Biochemist: A phenylalanine sits at the very end of our target, a methylated-DNA--[protein]-cysteine S-methyltransferase from Alphaproteobacteria.

The target sequence is: MSGKSFNESVYEIVAKIPSGRVATFGQIARMIGRPKMARFVGYASNNQKSWYLPWHRVVFKDGSICSQQFFDQAYKALKAEGVKFTRDKRVKLPDFQWQPESESMPADIRDWPLKF

The starting minibinder, 87 residues long, is: SEIERAKRKAEEVIEVIEELIRRKKGSDRKMLEKLLREVEAYRRERNVKKLRNKRGKTIFLLRLAGEVFEDPEEKREMRRAIEFLIQ

The two are predicted to dock like this:
Amino acid sequence: MSGKSFNESVYEIVAKIPSGRVATFGQIARMIGRPKMARFVGYASNNQKSWYLPWHRVVFKDGSICSQQFFDQAYKALKAEGVKFTRDKRVKLPDFQWQPESESMPADIRDWPLKF
Amino acid sequence: SEIERAKRKAEEVIEVIEELIRRKKGSDRKMLEKLLREVEAYRRERNVKKLRNKRGKTIFLLRLAGEVFEDPEEKREMRRAIEFLIQ
């Protein structure tokens, strides 16, 4: 009944990635409930309606910055946000991957939709 | 037309970037010079689909510059440049 397009769901998540944190394409796909659609998250980044979003905070699963053309600018922006990198200029994901809701959730979160 | 409006908007953005370039040195200046080349490519674009893609790319690069610059006034100028392109 109510629902957002895949792209709209992607845009909402990307908009919420905090400064100083990153998310992977696969992480975003899983958050939407579409874990096999990580490639389509990448396609959403090419839509001109999404150009004002912090796409520099979205990285590959190995921590690589996804923009080859604007690598230096994305790298500088993430460093300005406090993100740290390996010697090979990959984000140190264990320390900087965004963990939304990890602080607020009880042990069994699957009962949430029923608690109103 | 959309192309002529884009040219006028791009000219406003170019003016902002050129002023910042005069105040910047080193890697920040190089970042702005690269951004300026992208805005000039946007200004010269005559194909509507390519124009829209370049607009999006330009907005994204301005947004990243806003993350990099620490001075609140420079952040405000990047936001103003983005506003020209959005509307």

Structural biologist: None of these binders has been made or assayed; structures and binding effects alike are computed. Each round compares one substitution in the binder with the parent, the best design so far.

Biochemist: Would one expect Val68→Lys to bind less well than the parent?

Structural biologist: Yes, its predicted binding is weaker. A small branched side chain on helix 3 becomes long and positive. Neither design docks reliably, so no contact explains the loss.

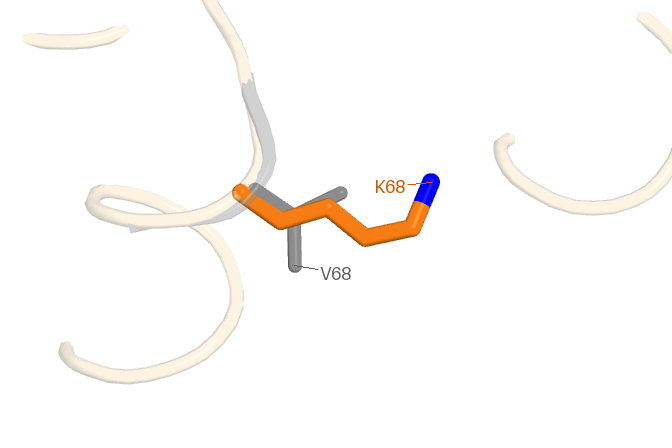
Val68→Lys, with the old side chain gray and the new one orange; target residues, blue in the close-ups, are too distant to appear here. Dashes in these pictures mark polar contacts in a single prediction; some don't hold up in repeat predictions, and the text doesn't count them.

Biochemist: Would Met31→Lys be preferred for engaging the target?

Structural biologist: No, the prediction favors the parent. Helix 2 trades a flexible hydrophobic side chain for a charged one. Nonpolar surface may matter here, though both placements are uncertain.

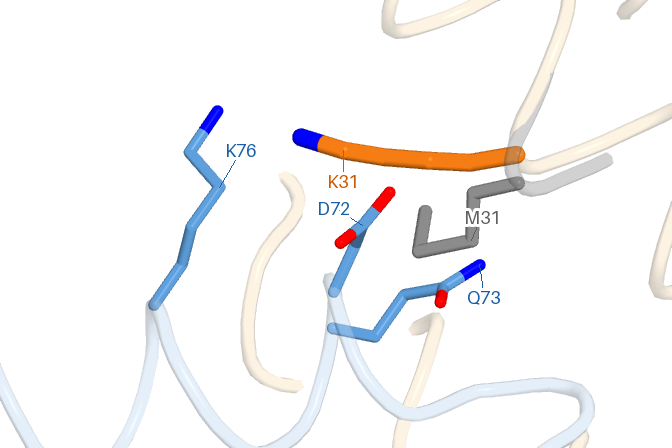
Met31→Lys, with the old binder overlaid on the new pose and target Asp72, Gln73 and Lys76 drawn.

Biochemist: Does binding survive Glu38→Phe intact?

Structural biologist: No, it is predicted to weaken. An aromatic ring replaces a carboxylate on helix 2, but the binder still has no settled position, leaving the cause open.

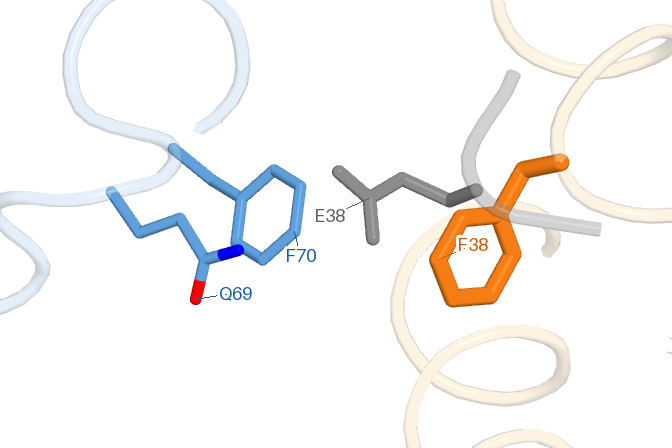
Glu38→Phe, with target Gln69 and Phe70.

Biochemist: Leu64→Tyr: keep or toss?

Structural biologist: Toss; modelled binding worsens. Tyrosine's rigid ring might be too bulky for this spot on helix 3, but there is no dependable complex to check that against.

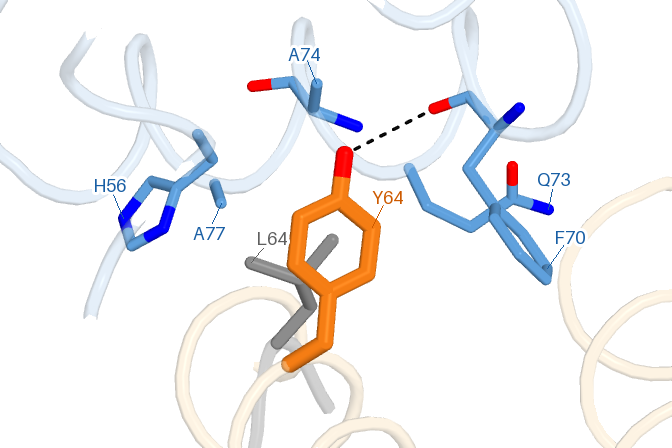
Leu64→Tyr, with target His56, Phe70, Gln73, Ala74 and Ala77.

Biochemist: Pick the word for binding with Glu67→Lys: stronger or weaker?

Structural biologist: Neither; it is computed to be about equal, and glutamate stays. Docking remains uncertain with either long side chain on helix 3, so the sign of the charge alone seems to matter little.

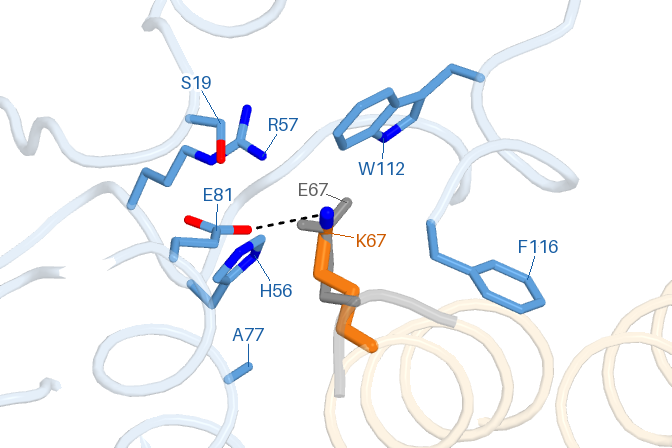
Glu67→Lys, with target residues including Arg57, Ala77 and Glu81.

Biochemist: Claim: Ser27→Trp makes a better binder than the parent. Agree or disagree?

Structural biologist: Disagree; it is predicted to bind worse. A small hydroxyl side chain on helix 2 gives way to a large indole. Without a trustworthy pose, crowding is only a guess.

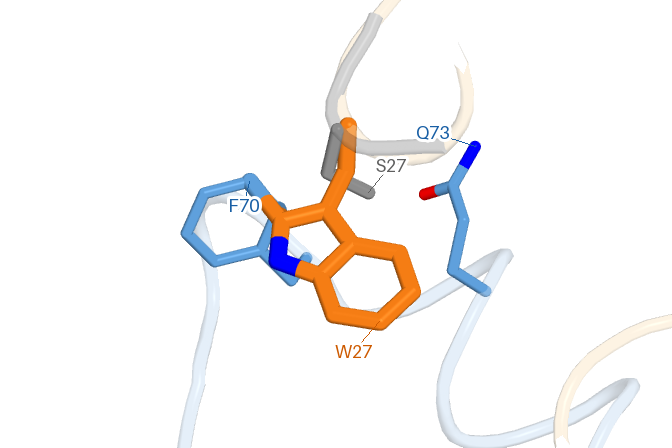
Ser27→Trp, with the old binder overlaid on the new pose and target Phe70 and Gln73 drawn.

Biochemist: Is Leu61→Asn expected to bind less well than the parent?

Structural biologist: Yes, poorer binding is predicted. Asparagine is polar and less suited to a helix than leucine. Either property could hurt helix 3, although the interface remains unresolved.

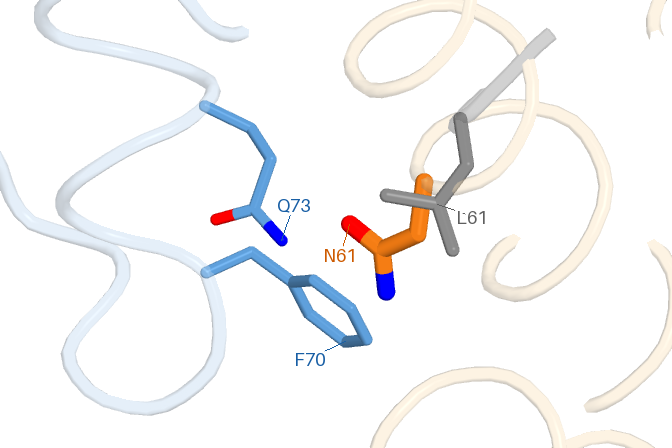
Leu61→Asn, with target Phe70 and Gln73.

Biochemist: Would Leu64→Asn be preferred over the parent?

Structural biologist: No, the parent is expected to bind better. Contacts are again undefined, but since both a large ring and a small amide lose here, I infer a preference for a medium aliphatic side chain.

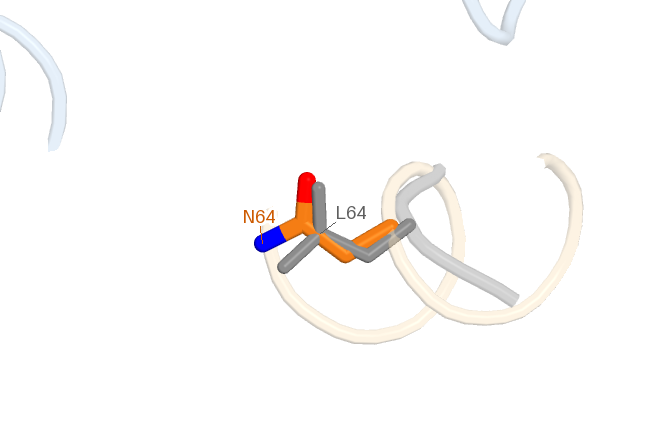
Leu64→Asn, with the old binder overlaid on the new pose and no target residue near enough to draw.

Biochemist: Does binding hold up under Phe60→Leu?

Structural biologist: No, it weakens in the prediction. This helix 3 position stays hydrophobic but loses its flat ring. The ring may matter, though neither model locates it convincingly. The starting design remains the parent.

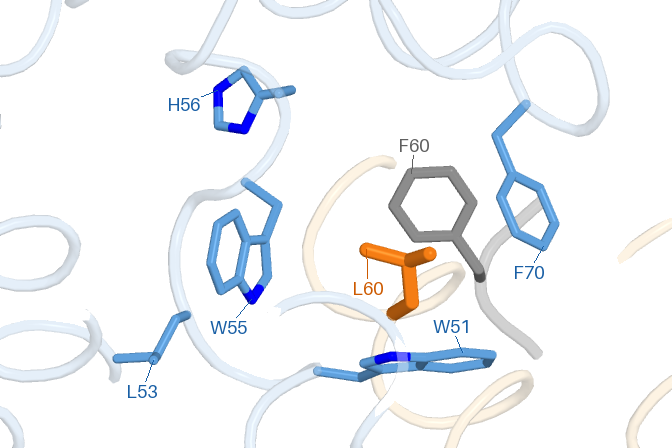
Phe60→Leu, with target Trp51, Leu53, Trp55, His56 and Phe70.

Biochemist: Glu67→Thr: keep or toss?

Structural biologist: Keep; predicted binding improves greatly, making this the parent. The binder now adopts a well-defined pose, with Thr67 against Ala77 and Glu81 on a target helix. Glutamate might have been repelled by the target's Glu81, but lysine brings no benefit either. The likelier reading is that this spot suits a short, uncharged side chain.

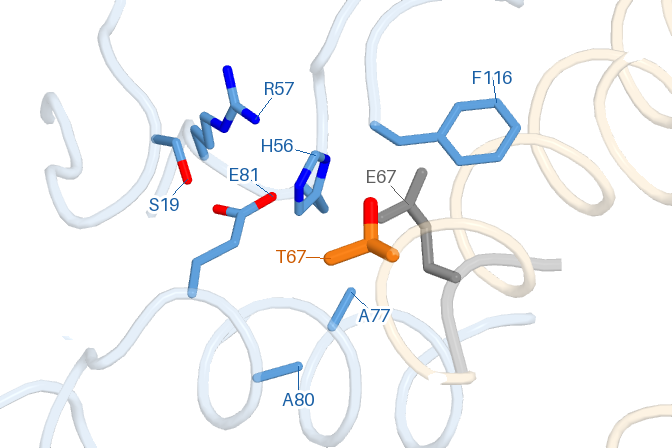
Glu67→Thr, with target residues including Ala77, Ala80 and Glu81.

Biochemist: Stronger or weaker with Val68→Met?

Structural biologist: Much weaker, by prediction. In the parent, valine rests against target Lys76 and Ala77; with methionine, the defined pose disappears. Lysine also loses at this position, which suggests that the helices approach too closely for a long side chain, even a hydrophobic one.

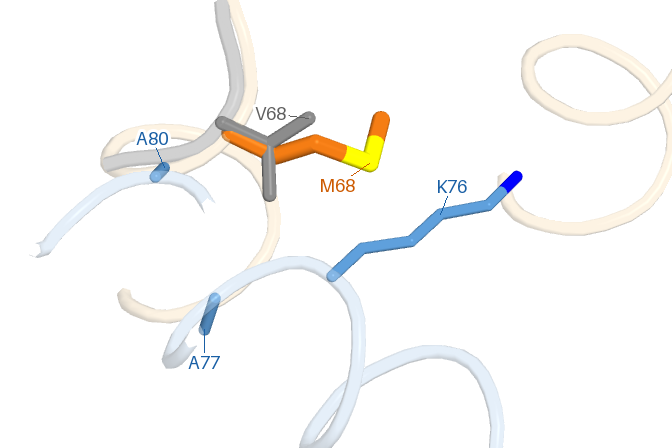
Val68→Met, with target Lys76, Ala77 and Ala80.

Biochemist: This round's claim: Met78→Leu beats the parent. Agree or disagree?

Structural biologist: Agree, modelled binding is better, and Leu78 is carried forward with Thr67. Both side chains reach from helix 4 to the target's terminal Phe116, so a change of partner cannot explain it. Leucine is less flexible and may give up less freedom when it settles against the ring.

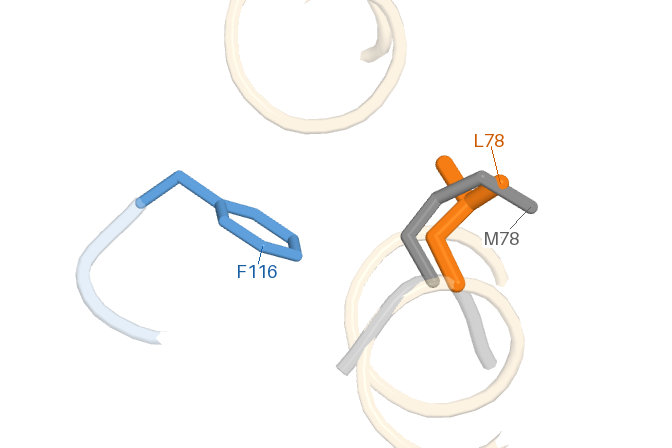
Met78→Leu, with target Phe116.

Biochemist: Would one expect Phe60→Ser to bind less well?

Structural biologist: Yes, it is expected to bind far less well. Phenylalanine lies against target Trp112, whereas serine only grazes target Trp51. Binder Lys34 loses target Gln73, and binder Ile59 loses target Pro113. A new backbone hydrogen bond linking binder Ser27 to target Lys76 apparently cannot make up for the missing ring.

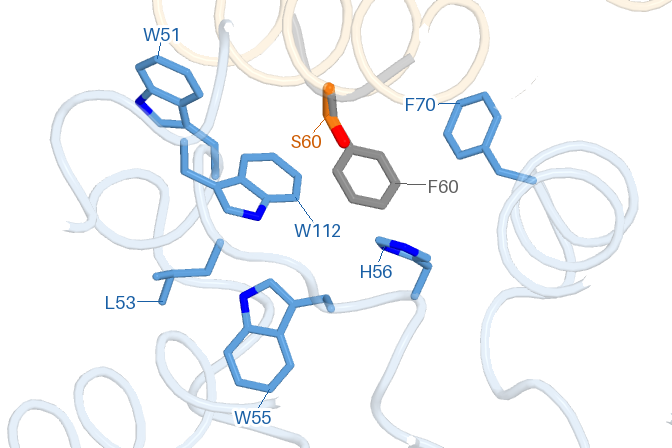
Phe60→Ser, with target residues including Trp51, His56 and Trp112.

Biochemist: Would Lys75→Trp be the better choice for engaging the target?

Structural biologist: No, the parent is predicted to bind far better. Its lysine, on helix 4, leans on target Phe116, probably through its methylene chain. With tryptophan the binder no longer docks reliably; perhaps the broad indole cannot fit where a slender chain does.

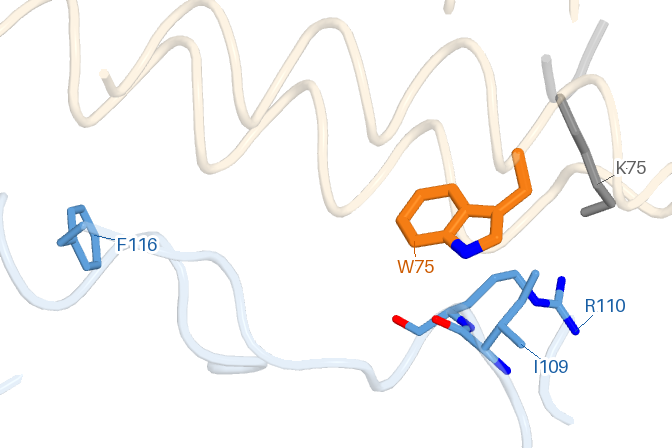
Lys75→Trp, with target Ile109, Arg110 and Phe116.

Biochemist: Does binding come through Arg55→Trp intact?

Structural biologist: No, computed binding weakens. The arginine on helix 3 just brushes target Trp51 and Tyr52, and tryptophan finds no lasting partner. Binder Lys34 also loses its packing with target Phe70 and Gln73. Placing a ring near other rings does not ensure that they stack.

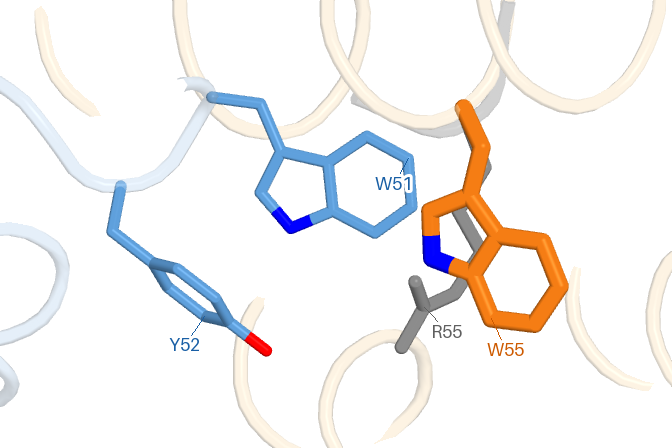
Arg55→Trp, with target Trp51 and Tyr52.

Biochemist: Phe60→Tyr: keep or toss?

Structural biologist: Keep; the predicted gain is large, and this becomes the parent. The ring retains target Trp112 and adds target Trp51, while the residue now hydrogen-bonds to the backbone of target His56. Elsewhere, binder Ile86 gains target Leu114, and binder Lys34 loses target Gln73. The only chemical addition is a hydroxyl, which plausibly fixes the ring in place by finding a polar partner amid the aromatics.

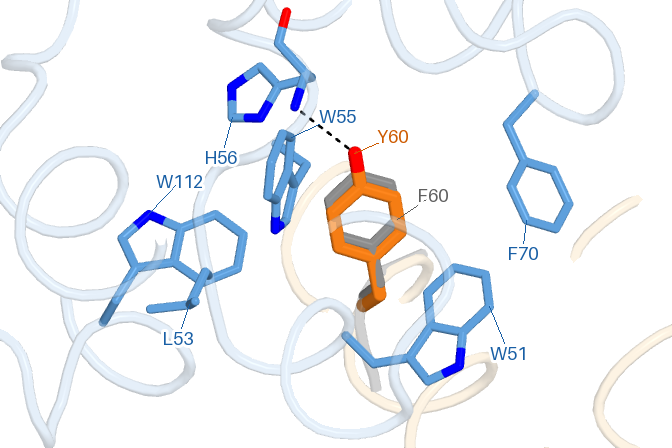
Phe60→Tyr, with target residues including Trp51, His56 and Trp112.

Biochemist: Which word fits Lys75→Ser: stronger or weaker?

Structural biologist: Weaker, by a wide predicted margin. Serine loses the contact with target Phe116. Farther away, binder Asn53 and Lys57 let go of target Trp51, binder Ile59 trades target Tyr52 for Trp51, and binder Ile86 picks up target Phe116. Taken with the tryptophan result, position 75 seems to need reach without bulk.

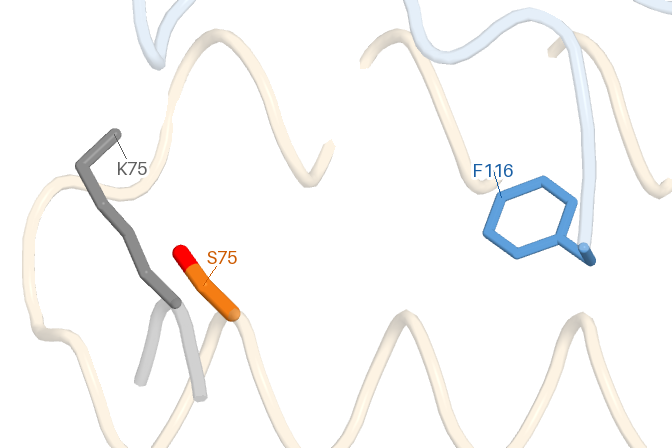
Lys75→Ser, with target Phe116.

Biochemist: Claim: Arg63→Phe improves on the parent. Agree or disagree?

Structural biologist: Disagree; it is modelled to bind worse. The arginine on helix 3 sits near a like charge, target Arg57, yet hydrogen-bonds to the target backbone at Trp112 and Lys115 and packs against Trp112, Pro113 and Phe116. Phenylalanine keeps that packing and extends it to target His56 and Lys115, but cannot make those bonds. Binder Tyr60 loses target Trp112 and binder Ile86 loses target Leu114, although binder Arg55 gains a hydrogen bond to target Tyr52. The backbone bonds seem worth more than relief from repulsion.

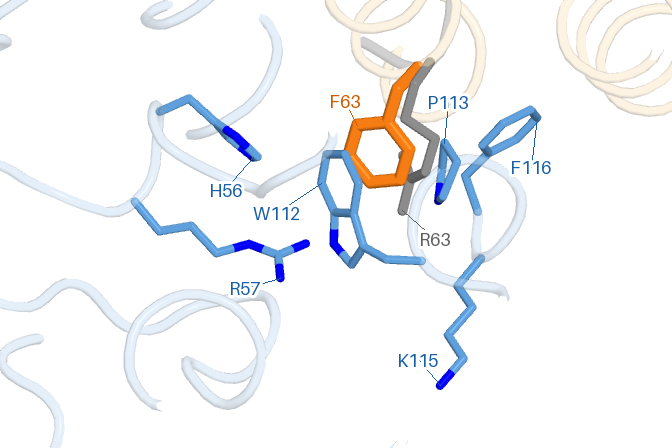
Arg63→Phe, with target His56, Arg57, Trp112, Pro113, Lys115 and Phe116.

Biochemist: Is Leu78→Tyr predicted to bind less well than the parent?

Structural biologist: Yes, a steep drop is predicted. Leucine nestles against target Phe116, while the tyrosine variant has no credible docked position. Since methionine also makes that contact, the space probably accepts aliphatic chains more readily than a large ring with a polar tip.

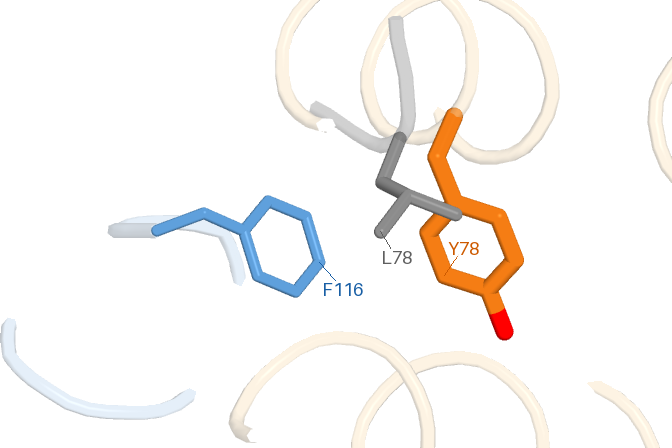
Leu78→Tyr, with target Phe116.

Biochemist: Which design comes out best overall?

Structural biologist: The one combining Glu67→Thr, Met78→Leu and Phe60→Tyr. It is predicted to bind far better than the start, with a confidently modelled interface.

Its sequence is: SEIERAKRKAEEVIEVIEELIRRKKGSDRKMLEKLLREVEAYRRERNVKKLRNKRGKTIYLLRLAGTVFEDPEEKRELRRAIEFLIQ

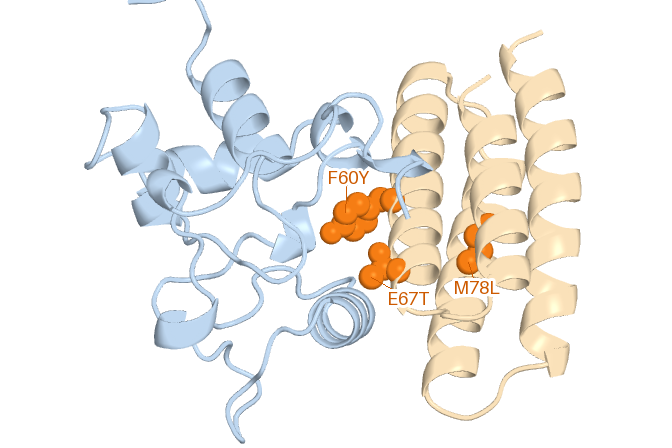
The whole final complex, with the target pale blue, the binder pale orange and the side chains that differ from the start as orange spheres.

Biochemist: So what does this target want from a binder?

Structural biologist: The predictions favor an interface centered on binder helix 3. Position 60 does best with tyrosine, offering a ring to target Trp51 and Trp112 and a hydrogen bond to the His56 backbone. Position 63 favors arginine, which bonds to the backbone of the target's tail. Along the target helix spanning Gln73 to Glu81, the preference is for modest, uncharged side chains: the binder's Leu61, Leu64, Thr67 and Val68.

On one flank, binder helix 4 surrounds target Phe116 with a slender Lys75 and an aliphatic Leu78, joined by Arg79 and Ile82, which no round varies. On the other, binder Ser27, Asp28 and Met31 meet target Lys76 through a hydrogen bond, a salt bridge and packing, while binder Glu38 lies against target Phe70.

The predictions argue against long side chains at binder positions 67 and 68, against losing the ring at 60, the hydrogen bonds at 63 or the reach at 75, and against the polar replacements tried at 31, 61 and 64. Rich as this site is in aromatics, they also disfavor the new rings tried at 27, 38, 55, 63, 64, 75 and 78.